Q: The target is the BAG domain of Arabidopsis thaliana BAG family molecular chaperone regulator 1: AISDISLEVDRLGGRVSAFEMVTKKGGKIAEKDLVTVIELLMNELIKLDAIVAEGDVKLQRKMQVKRVQNYVETLDALK

The starting nanobody, numbered sequentially, is: EVQLVESGGGLVQPGGSLTLSCAASGSVFDIHIMAWYRQAPGKKRELVAGISRLGHTLYMDSVKGRFTISRDNAKNSVYLQMNSLRAEDTAVYYCAAFKRIRRGLERYWGQGTLVTVSS

Modelled complex:
């Protein structure tokens, strides 16, 4: 469960990095595209919240939550 | 504050269908995600399905192909169509709404509606 979420967060993170590159080069990103990735990241937060976890899995869950939060914050800054 | 009111629960035979409804009221402007959770006797509450304002859905594996979540943004309502019901689907079903906050989500719960699947 967490490994599937980690893979999806990796994929979404790749889209965030691509948006950052476009902005760095002076390009524009459609608001629709930014909001889409934000909503997909929020879906992963809901999946993470649903995991019953102890020990190492709890730590991995916390790490993924932090990753998602950072990506969402990055996307908000690009708006 | 957000208030959530569920309806549509009941008793159904295995293989049957039910539609659950949930209406949100109060401060509904910034609700981003609505979802259904369920809690079976002796178990923890678990996510069943979710849907974003833009219509992006998620489902837990055990319900994929049998349950469909949908949303009417104008009515601030979410629906769960449950088909091919099984005994293990018996639970109290809870509506949830998620407001976006700075670094995450704030969750609100309904009171729940009982679904019993029994022969």
């Amino acid at each position: 469960a967490i490994s599937d979420i980690s893979l999806e967060v990796d994929r979404l993170g790749g889209r965030v990095s691509a948006f950052e590159m476009v902005t760095k080069k002076g390009g524009k990103i459609a608001e629709k595209d930014l909001v889409t990735v934000i909503e997909l990241l929020m879906n992963e937060l809901i999946k993470l919240d649903a995991i019953v976890a102890e020990g190492d899995v709890k730590l991995q869950r916390k790490m993924q939550v932090k990753r998602v939060q950072n990506y969402v914050e990055t996307l908000d800054a690009l708006k | 504050e957000v208030q959530l009111v569920e309806s549509g629960g009941g008793l159904v035979q295995p293989g049957g269908s039910l539609t659950l409804s949930c209406a949100a009221s109060g401060s509904v402007f910034d609700i981003h995600i609505m979802a259904w959770y369920r809690q079976a006797p002796g178990k923890k509450r678990e996510l069943v399905a979710g849907i974003s304002r833009l219509g992006h859905t998620l489902y837990m594996d055990s319900v994929k192909g049998r349950f469909t979540i949908s949303r009417d943004n104008a009515k601030n309502s979410v629906y769960l169509q449950m088909n091919s019901l099984r005994a293990e689907d018996t639970a109290v079903y809870y509506c949830a709404a998620f407001k976006r906050i700075r670094r995450g989500l704030e969750r609100y719960w309904g009171q729940g509606t009982l679904v019993t699947v029994s022969s």

A: The structures and binding effects described here, however plausible, are computed rather than measured.

Q: What does Arg100Asp/Arg103Asn do in the binder's CDR3?

A: Arg100 lies against the target's Met42 and forms a salt bridge with Asp76, while Arg103 pairs with the target's Glu73 and hydrogen-bonds to Gln69 and Asn70. Predicted affinity is lower, so the starting design remains the reference, the best so far. No reliable binding pose emerges. Removing positive charges and adding a negative one beside this acidic patch probably hurts.

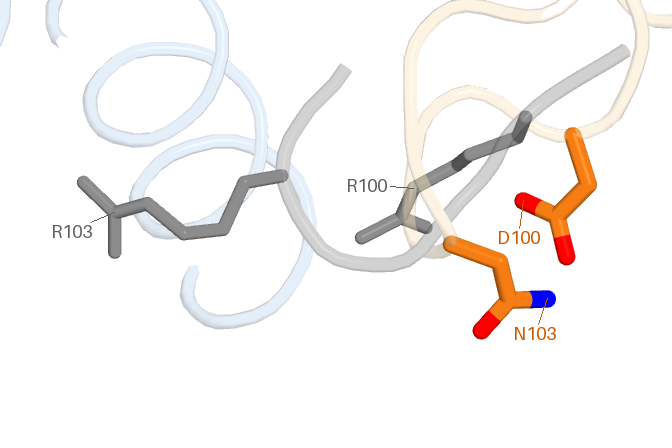
Arg100Asp/Arg103Asn is shown with the old binder overlaid on the new pose, old side chains gray and new ones orange, while target residues, elsewhere blue, are too distant to draw. These views use one predicted model apiece and draw its polar contacts as dashes; a bond that most other predictions lack is treated as absent in the text.

Q: And Leu54Asn/His56Asn, in CDR2?

A: Leu54 touches the target's Glu39 and makes a backbone hydrogen bond with it, and His56 rests on the target's Leu40. The pair is predicted to be damaging and is dropped. The binder cannot be placed with confidence, perhaps because small polar side chains cover this helix poorly.

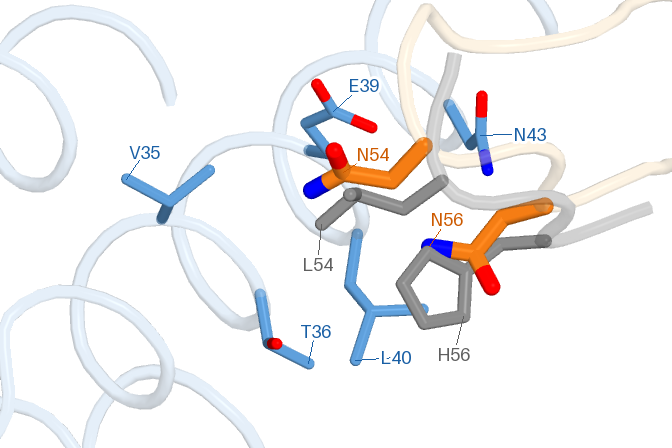
Leu54Asn/His56Asn appears with target residues Val35, Thr36, Glu39, Leu40 and Asn43.

Q: What about His56Tyr alone?

A: This replaces the ring lying on the target's Leu40. Predicted affinity is higher, and the variant becomes the reference. Tyr56 covers the target's Thr36 as well as Leu40 and makes a backbone hydrogen bond with Asn43. Its larger ring probably fits the helix surface better.

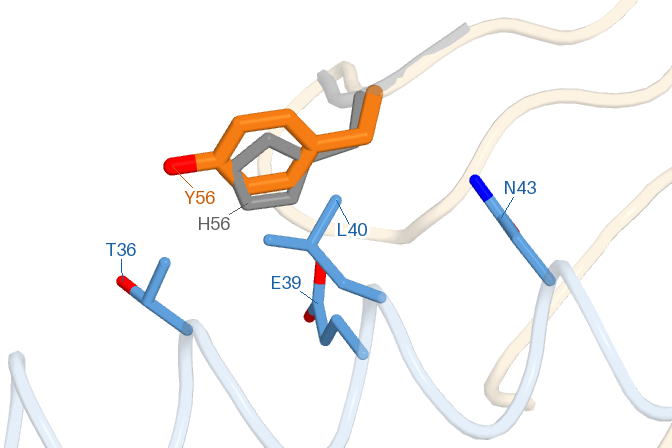
His56Tyr appears with target residues Thr36, Glu39, Leu40 and Asn43.

Q: How does Thr57Pro/Arg103Thr fare?

A: Thr57 only grazes the target's Asn43, whereas Arg103 engages its Gln69, Asn70 and Glu73. The combination is predicted to be advantageous and is carried forward. Pro57 stays peripheral, and Thr103 nestles against the target's Gln69, Val72 and Glu73. Compact packing may make up for the lost salt bridge, or proline may steady CDR2, but the two effects are not separated.

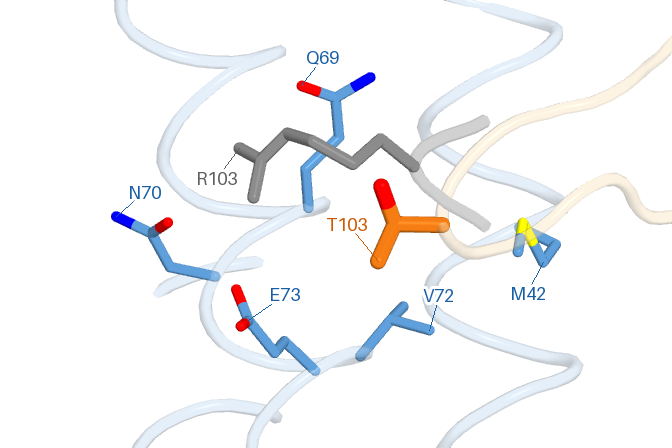
Arg103Thr appears with target residues Met42, Gln69, Asn70, Val72 and Glu73.

Q: What happens with Tyr56His/Thr103Arg, which restores two starting residues?

A: Tyr56 contacts the target's Thr36, Leu40 and Asn43, and Thr103 its Gln69, Val72 and Glu73. Predicted affinity is lower, so the reference stands. His56 keeps similar packing but hydrogen-bonds to the target's Glu39 instead of Thr36. Arg103 makes a backbone hydrogen bond with the target's Gln69 but sits near its positive Lys66, without regaining the salt bridge. Either mutation could be responsible.

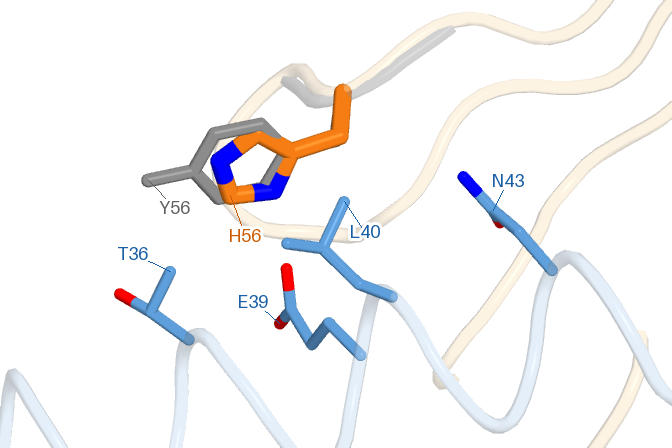
Tyr56His appears with target residues Thr36, Glu39, Leu40 and Asn43.

Q: What comes of Leu58Gln/Phe98Asp?

A: Leu58 in CDR2 lies across the target's Asn43, Ile46 and Lys47, and Phe98 in CDR3 also meets Ile46. Predicted affinity is far lower, and neither mutation is kept. There is no trustworthy pose, but putting polar and charged groups around the hydrophobic Ile46 likely carries a heavy cost for shedding water.

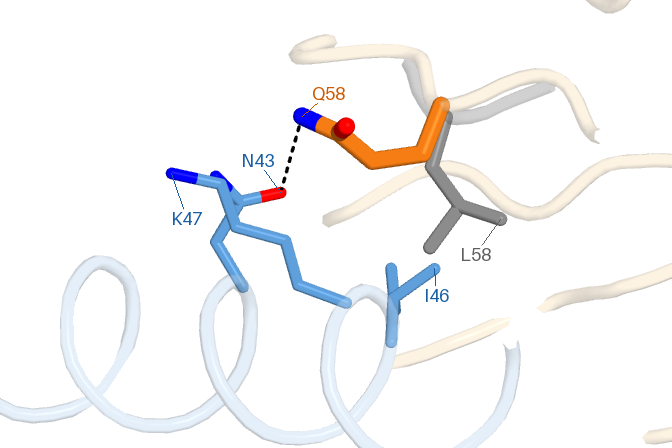
Leu58Gln appears with target residues Asn43, Ile46 and Lys47, the old binder overlaid on the new pose.

Q: And Arg53Phe/Gly104Thr?

A: Arg53 in CDR2 just brushes the target's Glu39, as Gly104 in CDR3 does its Met42 and Leu45. Together the mutations are predicted to be advantageous, giving a new reference. Both new residues remain marginal, with Thr104 also skimming the target's Gln69, so the contacts do not explain the gain.

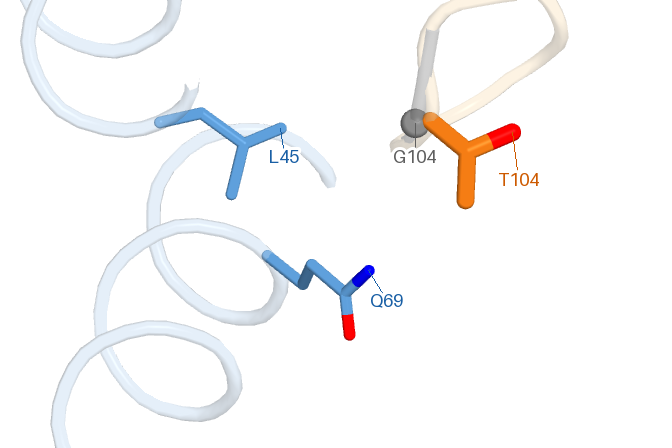
Gly104Thr appears with target residues Leu45 and Gln69.

Q: What does Tyr56His do by itself?

A: Tyr56 sits on the target's Thr36 and Leu40, with a backbone hydrogen bond to Asn43. Predicted affinity is slightly lower, and tyrosine stays. His56 retains that bond and the Leu40 contact but leans on the target's Glu39 instead of Thr36. This suggests a modest preference for a larger, less polar ring.

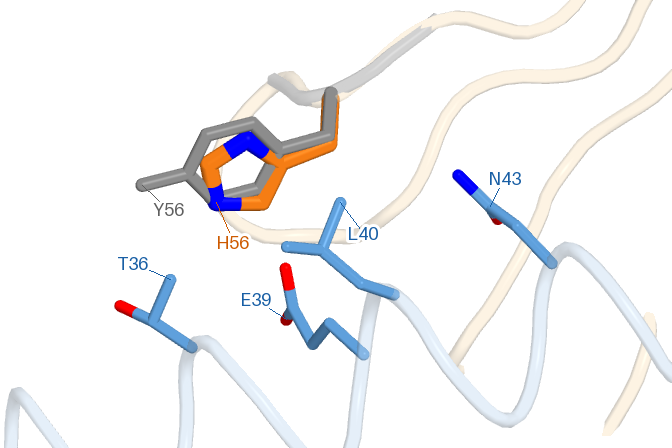
Tyr56His appears with target residues Thr36, Glu39, Leu40 and Asn43.

Q: How about His32Arg, in CDR1?

A: His32 rests against the target's Glu39 and Met42. Predicted affinity is essentially unchanged, as is the reference. Arg32 gains a salt bridge with Glu39 but gives up the packing, and the two changes may cancel.

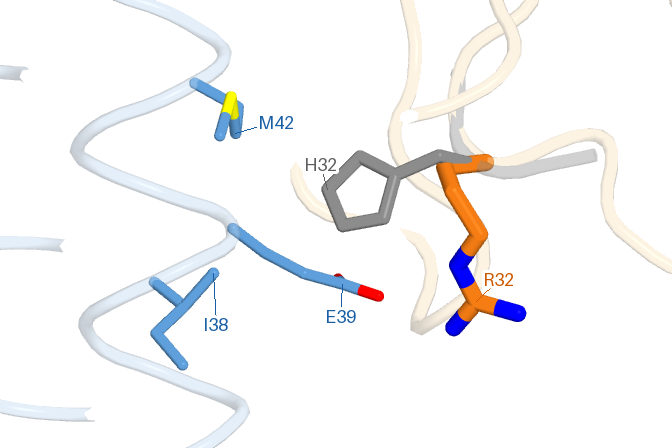
His32Arg appears with target residues Ile38, Glu39 and Met42.

Q: What is the effect of Tyr56Phe/Phe98Met?

A: Tyr56 meets the target's Thr36, Leu40 and Asn43, and Phe98 its Ile46. The pair is predicted to be tolerated, with no gain, and is not adopted. Phe56 and Met98 preserve those contacts, suggesting that the hydroxyl at 56 and the ring at 98 are dispensable if hydrophobic bulk remains.

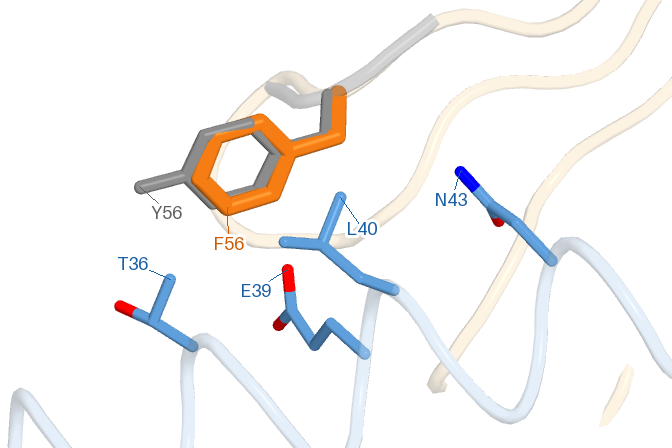
Tyr56Phe appears with target residues Thr36, Glu39, Leu40 and Asn43.

Q: And His32Leu?

A: Again the histidine starts against the target's Glu39 and Met42. With leucine, predicted affinity is higher, and this becomes the reference. Leu32 touches the same two residues. A nonpolar side chain plausibly suits methionine and the carbon stem of glutamate better than histidine or arginine does.

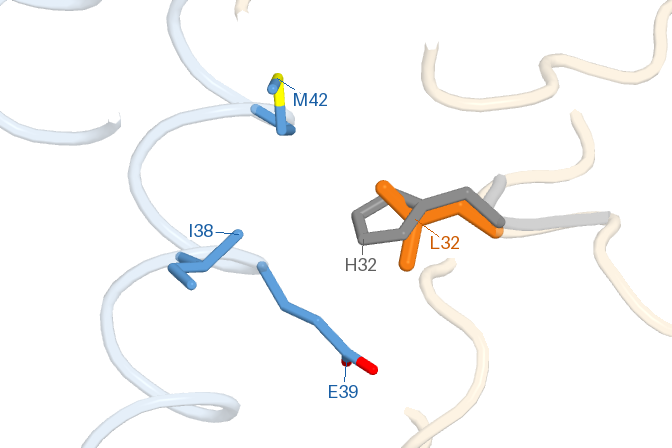
His32Leu appears with target residues Ile38, Glu39 and Met42.

Q: What does Thr104Ile do?

A: Thr104 has only glancing contact with the target's Met42, Leu45 and Gln69. The mutation is predicted to be neutral, so threonine remains. Ile104 merely skims Gln69, apparently leaving its extra hydrophobic surface unused. A new salt bridge between the binder's Arg102 and the target's Glu73 brings no evident benefit.

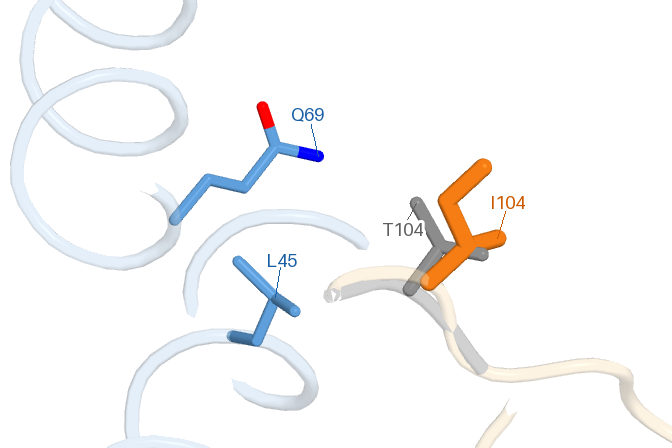
Thr104Ile appears with target residues Leu45 and Gln69.

Q: How does Asp30Asn/Thr103Ala compare?

A: Asp30 in CDR1 has no lasting contact, while Thr103 lies on the target's Gln69, Val72 and Glu73. Predicted affinity is about the same, and the reference holds. Asn30 is likewise unengaged, and Ala103 still reaches Gln69 and Val72, so a small side chain seems sufficient there.

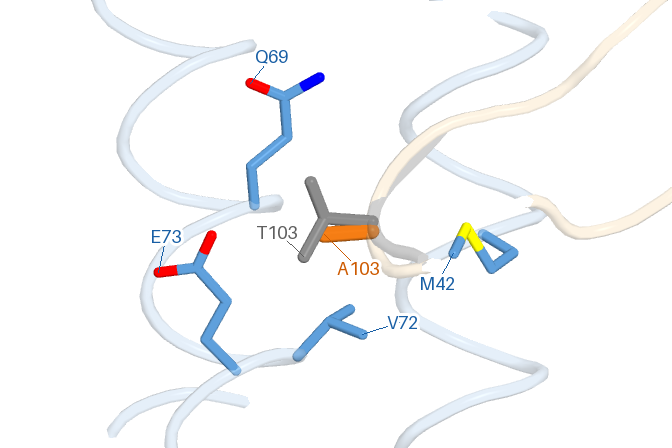
Thr103Ala appears with target residues Met42, Gln69, Val72 and Glu73.

Q: And Thr103Pro?

A: This removes the same threonine from the target's Gln69, Val72 and Glu73. It is predicted to be damaging and is set aside. Pro103 keeps Gln69 and Glu73 but loses Val72, although the binder's Arg102 gains a salt bridge with the target's Asp76. The missing hydrophobic contact or proline's constrained backbone may be the cause.

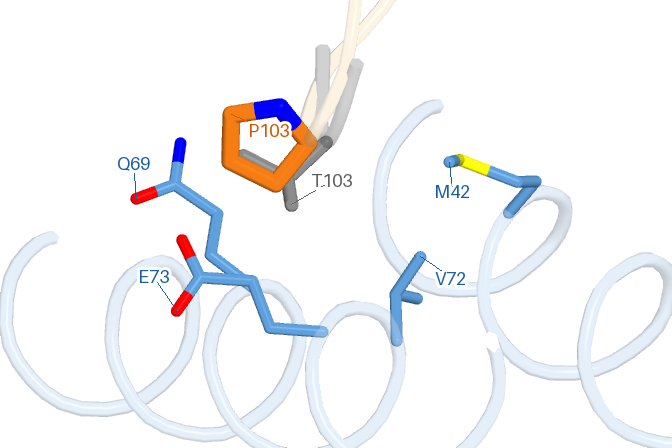
Thr103Pro appears with target residues Met42, Gln69, Val72 and Glu73.

Q: Which design is best overall?

A: It carries His32Leu/Arg53Phe/His56Tyr/Thr57Pro/Arg103Thr/Gly104Thr, with a confidently modelled interface and far higher predicted affinity than the start: EVQLVESGGGLVQPGGSLTLSCAASGSVFDILIMAWYRQAPGKKRELVAGISFLGYPLYMDSVKGRFTISRDNAKNSVYLQMNSLRAEDTAVYYCAAFKRIRTTLERYWGQGTLVTVSS

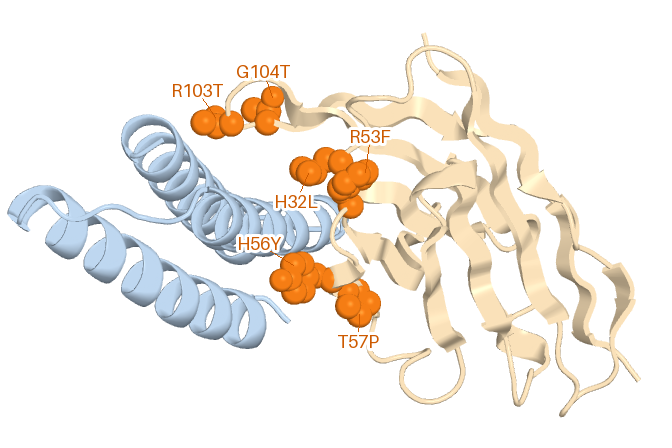
The final complex shows the target in pale blue and the binder in pale orange, with mutated side chains as orange spheres.

Q: What does this target want from a binder?

A: The predictions favor hydrophobic cover over the target's Met42 and Ile46, supplied by the binder's Leu32, Ile33, Leu47, Phe98 and Leu105, with Leu58 alongside. Methionine appears acceptable at binder position 98. Position 56 suits tyrosine or phenylalanine, and 103 a small residue, threonine or alanine, that reaches the target's Val72.

Around this core, the binder's Ser52 and Leu54 hydrogen-bond to the target's Glu39, while its Arg100 and Arg107 pair with the target's Asp76 and Asp49. The binder's Phe53, Pro57 and Thr104 arrive in paired mutations, so their individual value is uncertain.

The predictions disfavor proline at 103 and, mildly, histidine at 56. They also argue against making 58 and 98 polar together, placing asparagine at both 54 and 56, and combining aspartate at 100 with asparagine at 103. An added salt bridge is no guarantee of higher predicted affinity.